Mutating an antibody Fv against a ribosomal L7Ae family protein

The target is a ribosomal L7Ae/L30e/S12e/Gadd45 family protein from Eubacteriales.

Target sequence: MLETLQEKPLKVGMKQVQRAVENGETSEVYLAEDADDFILHRLLELCKQRNIAAIKVPTMKELGQACGIDVGAAVACVVREN

Starting Fv, numbered sequentially along each chain: VH: EVQLVESGGGLVQPKGSLKLSCAASGFTFSDYAMNWVRQAPGKGLEWVARIFDKFFDYATYYADSVKDRFTISRDDSQSMLYLQMNNLKTEDTAMYYCVRDYDDIGGGDLGYYFLYWGQGTLVTVSA VL: DIQMTQSTSSLSASLGDRVTISCRASQDISNFLNWYQQKPDGTVKVLIYYANKLQSGVPSRFSGSGSGTDYSLTISNLEQEDIATYFCQQARSMRFTFGGGTKLEIK

Modelled complex:
């Protein structure tokens, strides 16, 4: 799953993921376990409210690399295809 | 053309109060966390306070030096950031900057750095 | 809080020189380290974020390096406009802290 993440249409970052979840544009969200606890808790609540799978990744560095960016990422999501 | 314009600085006596304002334009203010950063004359930069946007329930964070004396707040309908400063001390004398985080790199919320700065408003606390 | 130390408070160098400014954190900050330039008129801008990423519009003679607790800003080919004070700042914690600053003068 994580290995093929770059092959999928992605949104990366707090604002993009929040909007994608709220707009029903994603069914799976990735969260880095070493991100700020306040951020993780708030997004986990949102995912639970919308019945979206929340997939935990050990570190922000690993999630960033999986998304093909050269910085860490706290969150990412896969955009639903129509 | 993000613009941040601070106002409300001035001269105040110790134990006095002052309220700073920051008028924001050129971006959707309600989408962003906002900060105050200060610099005492001849000294370095010191982060003062942060307020999150509505998604994070407007959560607030403060430097230890100002906790329980300063209150950060915002009015999203007017695109205004505020800093209420109470029980002021001479060590609070500083230029106060309104600052917005950078978060448009798409790479993660770890891109917290202060890209947009206002010109500052001077607060002088003297006995 | 995470303390940031810039052990050199003032530095003097010649045009064309290569200058390195050091910054040390009191604990591992995992590259969440930014560098700021404050010009003599008081204006502040970010140069480097995430230890070594160059902000858009910043000249490539600026570079960042380091990891863990030890970080550096390097300015190659010093120019007159590089007269400024340089601050490091950690963003590992949302209780952000700055180093004390390094004032760069050109002799």
């Amino acid at each position: 799953m994580l290995e093929t993440l770059q092959e999928k249409p992605l949104k990366v970052g707090m604002k993009q993921v929040q909007r994608a979840v709220e707009n029903g544009e994603t069914s799976e969200v990735y969260l880095a376990e070493d991100a700020d606890d306040f951020i993780l808790h708030r997004l986990l609540e949102l995912c639970k409210q919308r019945n979206i799978a929340a997939i935990k990744v050990p570190t922000m560095k690993e999630l960033g690399q999986a998304c093909g960016i050269d910085v860490g990422a706290a969150v990412a999501c896969v955009v639903r295809e129509n | 053309e993000v613009q941040l314009v601070e106002s409300g600085g001035g001269l105040v006596q110790p134990k006095g109060s002052l309220k700073l304002s920051c008028a924001a334009s050129g971006f959707t203010f309600s989408d962003y966390a906002m900060n105050w950063v200060r610099q005492a004359p001849g000294k370095g930069l010191e982060w003062v306070a942060r307020i999150f946007d509505k998604f994070f329930d407007y959560a607030t964070y403060y430097a230890d030096s100002v906790k329980d004396r300063f209150t950060i707040s915002r009015d999203d309908s007017q695109s205004m950031l505020y800093l209420q400063m109470n029980n002021l001390k001479t060590e609070d004398t500083a230029m106060y900057y309104c600052v917005r985080d950078y978060d448009d790199i798409g790479g993660g919320d770890l891109g917290y750095y202060f890209l947009y700065w206002g010109q500052g408003t001077l607060v002088t606390v003297s006995a | 809080d995470i303390q940031m130390t810039q052990s050199t408070s003032s530095l003097s160098a010649s045009l064309g020189d290569r200058v390195t400014i050091s910054c040390r954190a009191s604990q591992d900050i995992s590259n969440f380290l930014n560098w700021y330039q404050q010009k003599p008129d008081g204006t502040v801008k970010v140069l480097i974020y995430y230890a070594n990423k160059l902000q858009s519009g910043v000249p490539s003679r600026f570079s960042g390096s380091g990891s863990g607790t030890d970080y550096s800003l390097t300015i190659s080919n010093l120019e007159q406009e590089d007269i400024a004070t340089y601050f490091c700042q950690q963003a590992r914690s949302m209780r952000f802290t700055f180093g004390g600053g390094t004032k760069l003068e050109i002799k």

All structures and outcomes here are computed predictions, and none has been confirmed by experiment.

Problem 1. VH phenylalanine 52, which rests against target Phe38, changes to isoleucine. How does this mutant compare with the start?

Solution. It is a better predicted binder and becomes the reference, the best design so far, on which each new mutant is built. VH Ile52 has no steady partner. VL Tyr50 gains a hydrogen bond to the target's Gly72 backbone, while those to target Met14 and Lys15 disappear. These contacts do not clearly explain the gain.

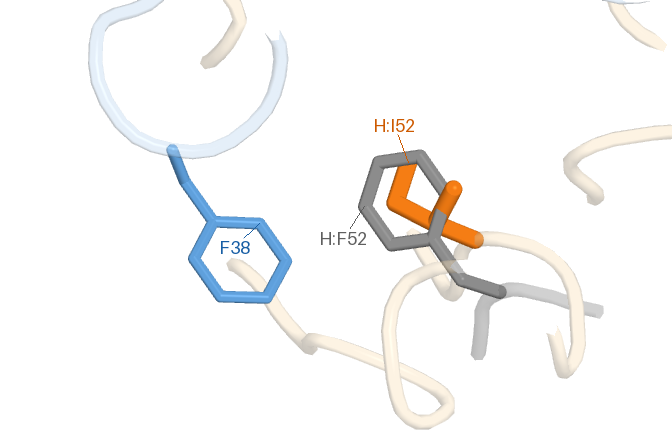
VH phenylalanine 52 (old side chain, gray) to isoleucine (new, orange), with target Phe38 (blue). Dashes in these pictures mark polar contacts in a single prediction; the text follows the consensus of the predictions, so the two can differ.

Problem 2. The mutations are VH isoleucine 52 to phenylalanine, aspartate 109 to glutamine and leucine 110 to threonine, plus VL phenylalanine 32 to leucine. VH Asp109 grazes target Met14 and Lys15, VH Leu110 meets target Ala74, and VL Phe32 meets target Met60. What happens?

Solution. A better predicted binder results, and all four mutations carry forward. In a shifted pose, VH Phe52 regains target Phe38, VH Thr110 meets target Gly72, VL Leu32 only grazes target Met60, and VH Gln109 has no steady partner. Smaller side chains may let the Fv resettle, but no single mutation can be credited.

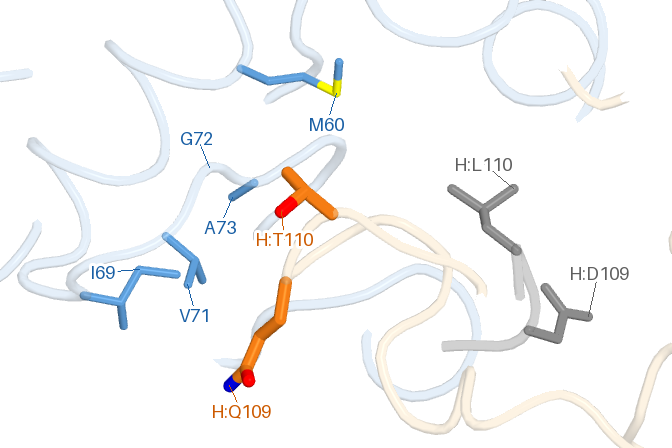
VH leucine 110 to threonine and aspartate 109 to glutamine, with target Val71, Gly72 and Ala73.

Problem 3. VH Tyr112 touches target Ile39, while VL Tyr50 touches target Val71 and bonds to the Gly72 backbone. What follows from VH tyrosine 112 to serine with VL tyrosine 50 to aspartate?

Solution. The mutant is a better predicted binder and the new reference. VH Ser112 loses contact, while VL Asp50 stays on target Val71. The pose shifts: VH Phe52 moves to target Ile39, VH Tyr61 hydrogen-bonds to target Asp36, and VH Thr110 reaches target Val12. Removing two rings may allow a fit that outweighs a lost salt bridge to target Arg19.

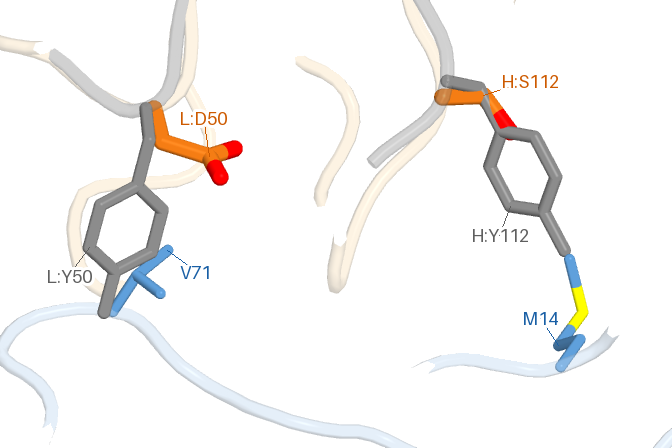
VL tyrosine 50 to aspartate and VH tyrosine 112 to serine, with target Met14 and Val71.

Problem 4. VH Phe52 now lies on target Ile39, and VL Leu32 on target Val71 and Gly72. What about VH phenylalanine 52 to valine with VL leucine 32 to tyrosine?

Solution. This is a far poorer predicted binder, so the reference stays. Its placement is too uncertain for contacts to explain why.

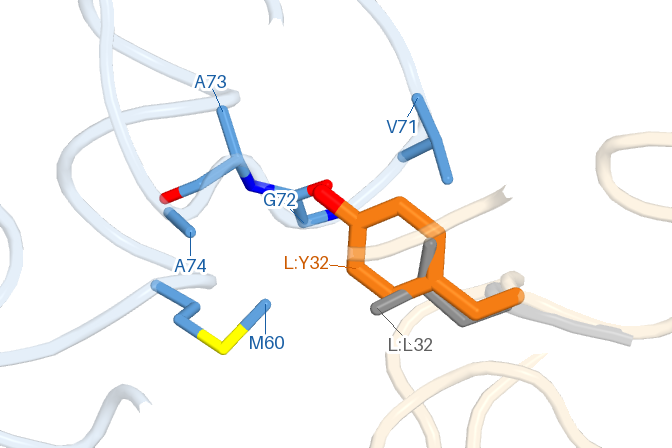
VL leucine 32 to tyrosine, overlaid with target Met60, Val71 and Gly72.

Problem 5. How does VL leucine 32 to arginine fare alone, at that same contact with target Val71 and Gly72?

Solution. It makes a far poorer predicted binder. VL Arg32 keeps target Val71 and even hydrogen-bonds to the Gly72 backbone. A long, charged side chain probably suits this nonpolar patch less well than leucine.

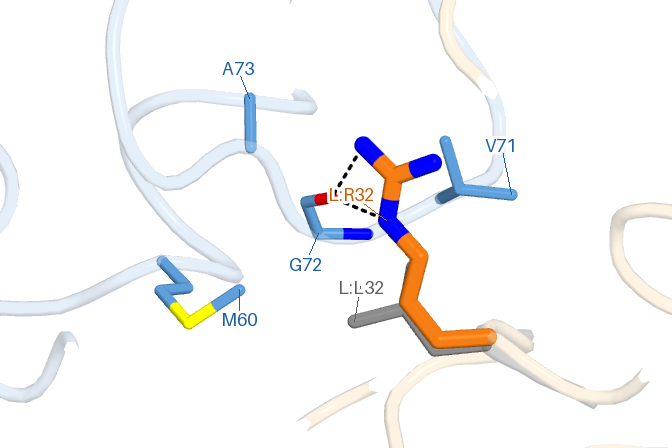
VL leucine 32 to arginine, with target Met60, Val71 and Gly72.

Problem 6. VH Asp103 touches target Lys15. VH Thr110 sits among target Val12, Val71 and Ala73, hydrogen-bonding to the Gly72 backbone. What do VH aspartate 103 to tryptophan and threonine 110 to tryptophan do?

Solution. They give a poorer predicted binder. The pose shifts, with VH Trp103 on target Lys15 and Arg19, and VH Trp110 on target Ile39. Threonine's niche may be too small for an indole ring.

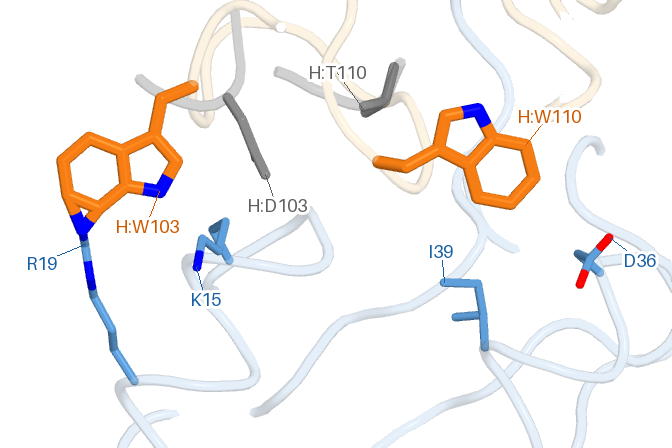
VH threonine 110 and aspartate 103 to tryptophan, with target Lys15, Arg19 and Ile39.

Problem 7. VH Arg50 only brushes target Met14. What is the effect of VH arginine 50 to valine?

Solution. The mutant is a poorer predicted binder. VH Val50 has no steady contact, VH Phe52 slips from target Ile39 to Phe38, and VH Tyr61 loses its bond to target Asp36. The arginine may position its neighbours.

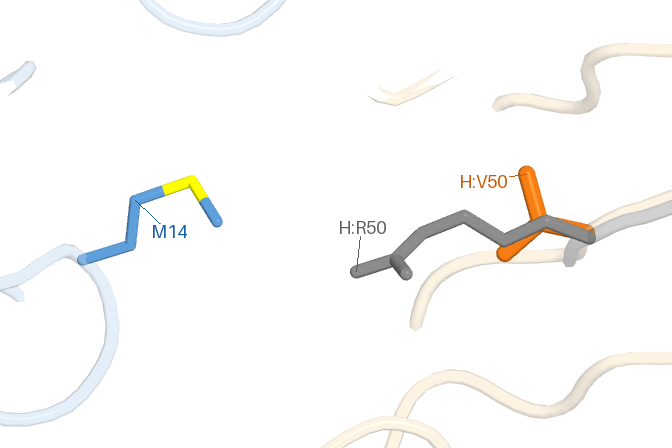
VH arginine 50 to valine, with target Met14.

Problem 8. Consider VH phenylalanine 56 to arginine, aspartate 104 to glutamate and glycine 107 to arginine, with VL aspartate 28 to glutamate. On the target, the original residues respectively cover Ile39, Arg42 and Leu43, bond through backbone to Arg19, graze Gln16, and pair with Lys61. What results?

Solution. The result is a far poorer predicted binder with no reliable pose. Arginine beside target Arg42 could trade nonpolar packing for repulsion, though that mutation is not isolated.

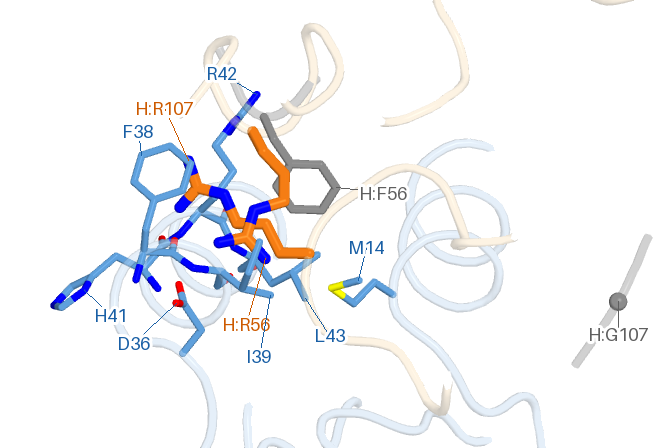
VH phenylalanine 56 and glycine 107 to arginine, overlaid with target Ile39, Arg42 and Leu43.

Problem 9. Take VH isoleucine 105 to glutamate, glycine 108 to tyrosine and glutamine 109 to serine, with VL aspartate 50 to valine. The VH Ile105 backbone bonds to target Gln16, VH Gly108 and Gln109 skim target Val12, and VL Asp50 touches target Val71. How does the mutant fare?

Solution. It is a poorer predicted binder. VH Tyr108 reaches target Ile69 and VL Val50 keeps target Val71, but the Gln16 bond goes, as does the salt bridge from VL Lys53 to target Asp70. The added packing may not repay these polar losses.

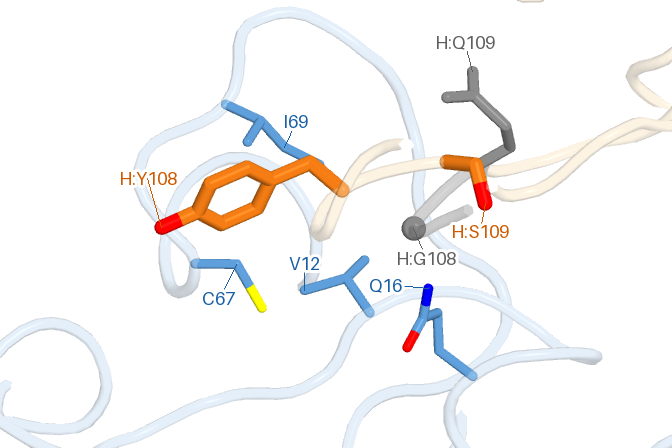
VH glutamine 109 to serine and glycine 108 to tyrosine, with target Val12, Gln16 and Ile69.

Problem 10. VH Phe55 nestles among target Gln18, Arg42, Leu43 and Leu46, while VL Leu32 covers target Val71 and Gly72. What if both change to asparagine?

Solution. A far poorer predicted binder emerges, without a dependable pose. Small amides probably cannot replace the hydrophobic packing, although the two effects cannot be separated.

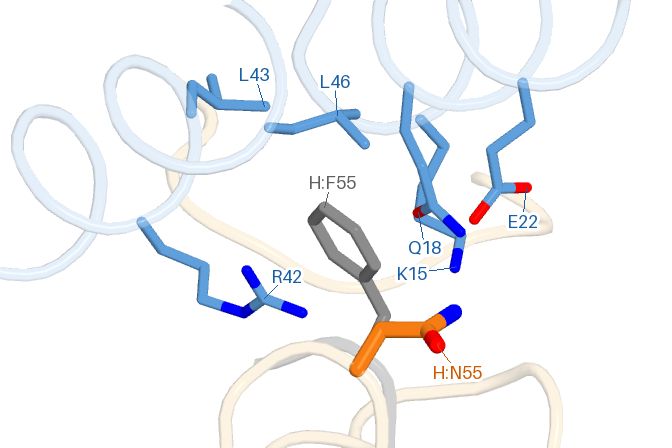
VH phenylalanine 55 to asparagine, overlaid with target Gln18, Arg42, Leu43 and Leu46.

Problem 11. VH Gly107 grazes target Gln16. VL Asn31 touches target Val71 and bonds to the Asp70 backbone. What about VH glycine 107 to alanine with VL asparagine 31 to lysine?

Solution. The pair makes a far poorer predicted binder. VL Lys31 keeps target Val71 but loses the hydrogen bond, and VH Ala107 brushes target Ala74. VH Phe55 and Phe56 also lose some packing. The missing amide or a less flexible VH loop could be responsible.

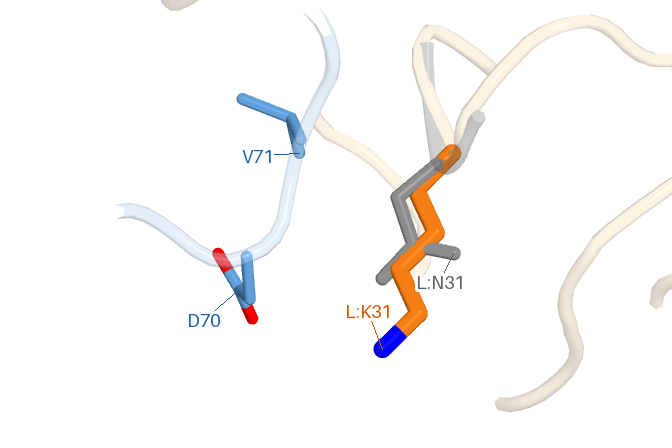
VL asparagine 31 to lysine, with target Asp70 and Val71.

Problem 12. This mutant combines VH phenylalanine 55 to tryptophan, phenylalanine 56 to isoleucine and serine 112 to histidine with VL aspartate 28 to serine. Both phenylalanines touch target Arg42 and Leu43, VH Ser112 has no steady partner, and VL Asp28 pairs with target Lys61. What happens?

Solution. It is a far poorer predicted binder and cannot be placed confidently. The target's helices may need a particular shape as well as hydrophobicity, but removing the charge may also matter.

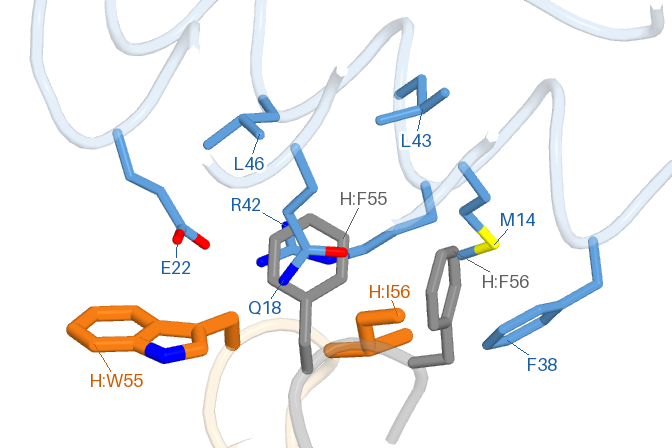
VH phenylalanine 56 to isoleucine and phenylalanine 55 to tryptophan, with target Arg42, Leu43 and Leu46.

Problem 13. How do VH glycine 107 to asparagine, beside target Gln16, and VL aspartate 28 to phenylalanine, at the salt bridge with target Lys61, fare together?

Solution. They yield a far poorer predicted binder. VH Asn107 still grazes target Gln16, but VL Phe28 finds no partner and VH Tyr61 loses its bond to target Asp36. The lost charge pair and altered loop may both contribute.

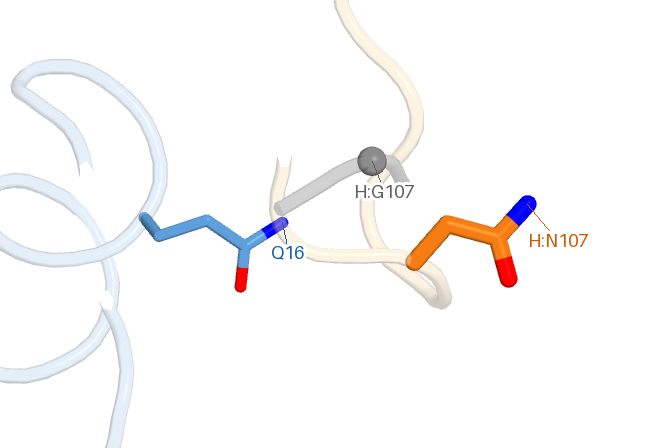
VH glycine 107 to asparagine, with target Gln16.

Problem 14. VH aspartates 31, 53 and 57 change to asparagine, and VL asparagine 52 to glutamine. On the target, the originals respectively brush Lys15, form a salt bridge with Lys15, touch Phe38 and hydrogen-bond to Asp70. What follows?

Solution. This mutant is a far poorer predicted binder, with an uncertain pose. Asparagine keeps aspartate's size without its charge, so weaker attraction to target Lys15 is one plausible cause.

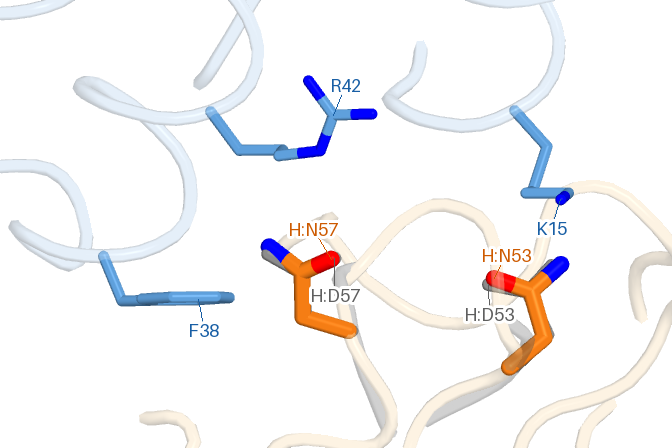
VH aspartates 57 and 53 to asparagine, overlaid with target Lys15, Phe38 and Arg42.

Problem 15. Consider VH glycine 107 to asparagine and threonine 110 to leucine, with VL leucine 33 to phenylalanine and aspartate 50 to tyrosine. VH Gly107 skims target Gln16, VH Thr110 and VL Asp50 engage the target's Val71 loop, and VL Leu33 has no steady contact. What results?

Solution. The combination is a far poorer predicted binder. VL Tyr50 keeps target Val71, but the pose shifts and VH Leu110 moves to target Ile39. Tryptophan did likewise, suggesting that the reference pose favors a small polar residue there.

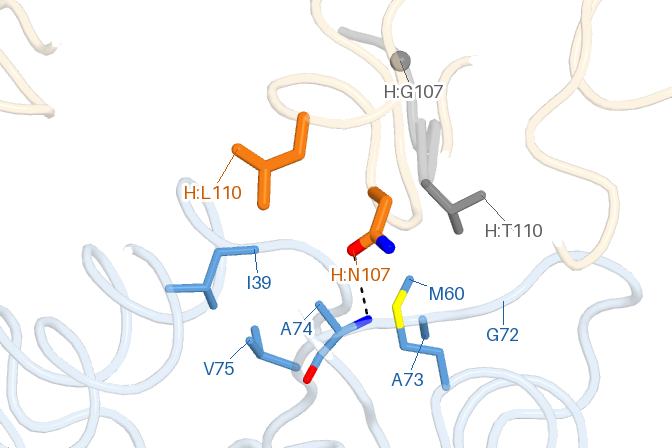
VH threonine 110 to leucine and glycine 107 to asparagine, with target Ile39, Gly72 and Ala73.

Problem 16. VL Asn31 bonds to the target's Asp70 backbone and, like VL Leu32, touches target Val71. What about VL asparagine 31 to arginine with leucine 32 to isoleucine?

Solution. The outcome is a poorer predicted binder. Those contacts survive, and VL Arg31 adds a salt bridge to target Asp70, while VH Thr110 loses target Val12. The contacts offer no clear explanation.

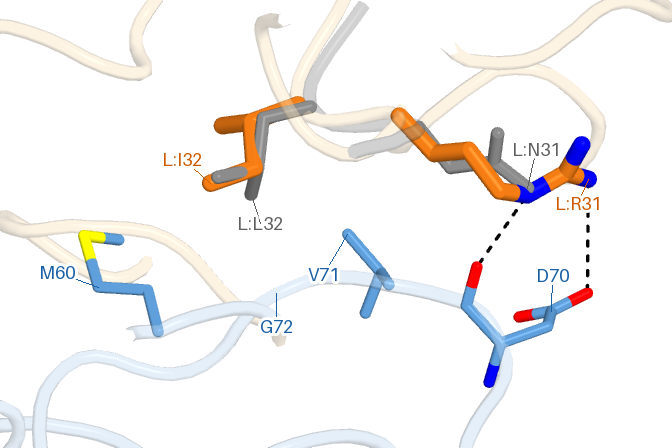
VL leucine 32 to isoleucine and asparagine 31 to arginine, with target Asp70, Val71 and Gly72.

Problem 17. Take VH aspartate 31 to tyrosine and phenylalanine 56 to arginine, with VL serine 30 to glutamine and methionine 94 to tryptophan. On the target, the originals respectively graze Lys15, cover Ile39, Arg42 and Leu43, bond backbone to backbone with Gly72, and touch Met14 and Asp36. How does this compare?

Solution. It is a far poorer predicted binder. The pose is different, with VH Arg56 on target Val71 and Gly72. Losing the ring may remove an anchor, though the other mutations could share the blame.

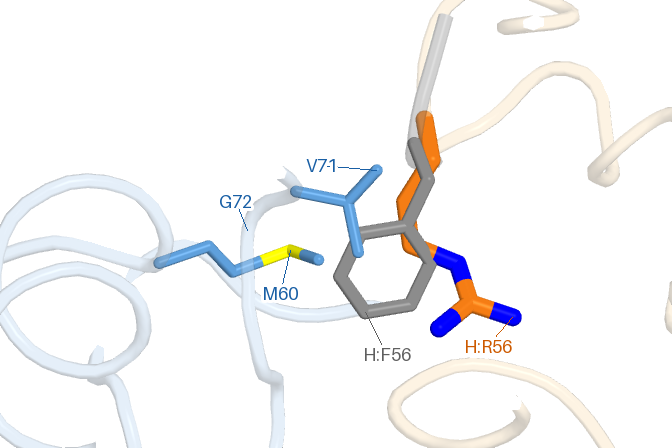
VH phenylalanine 56 to arginine, with target Met60, Val71 and Gly72.

The best design is mutant 3, a far better predicted binder than the start, with an interface modelled at moderate confidence. It carries VH Gln109, Thr110 and Ser112 with VL Leu32 and Asp50, while VH Phe52 is restored.

Final Fv: VH: EVQLVESGGGLVQPKGSLKLSCAASGFTFSDYAMNWVRQAPGKGLEWVARIFDKFFDYATYYADSVKDRFTISRDDSQSMLYLQMNNLKTEDTAMYYCVRDYDDIGGGQTGSYFLYWGQGTLVTVSA VL: DIQMTQSTSSLSASLGDRVTISCRASQDISNLLNWYQQKPDGTVKVLIYDANKLQSGVPSRFSGSGSGTDYSLTISNLEQEDIATYFCQQARSMRFTFGGGTKLEIK

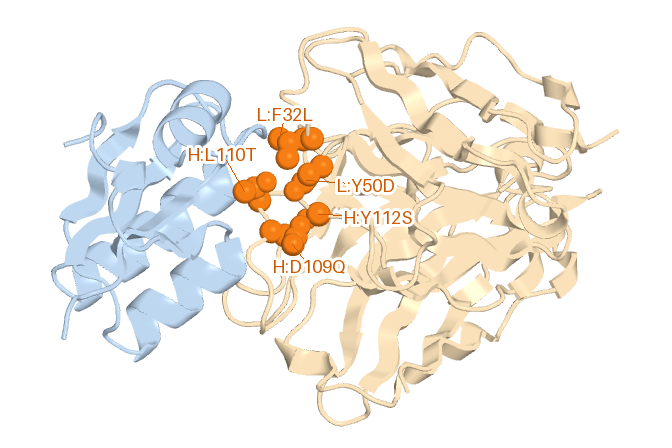
The final complex, with the target pale blue, the binder pale orange and side chains that differ from the start as orange spheres.

Against the target's helices, the predictions favor phenylalanines at VH 55 and 56, covering target Ile39, Arg42, Leu43 and Leu46. Against the target's Val71 loop, they favor small, polar VH Thr110, nonpolar VL Leu32 and hydrogen-bonding VL Asn31. Complementary charges surround these patches: VH Asp53 with target Lys15, and VL Asp28, Lys53 and Arg92 with target Lys61, Asp70 and Asp34, respectively. The bond from VH Tyr61 to target Asp36 also looks worth keeping, since several poorer predicted binders lose it.

Single mutations argue against arginine at VL 32 and valine at VH 50. Less directly, combined mutations argue against bulk at VH 110, replacing VH Gly107, Phe55 or Phe56, and neutralizing the aspartates that face target lysines.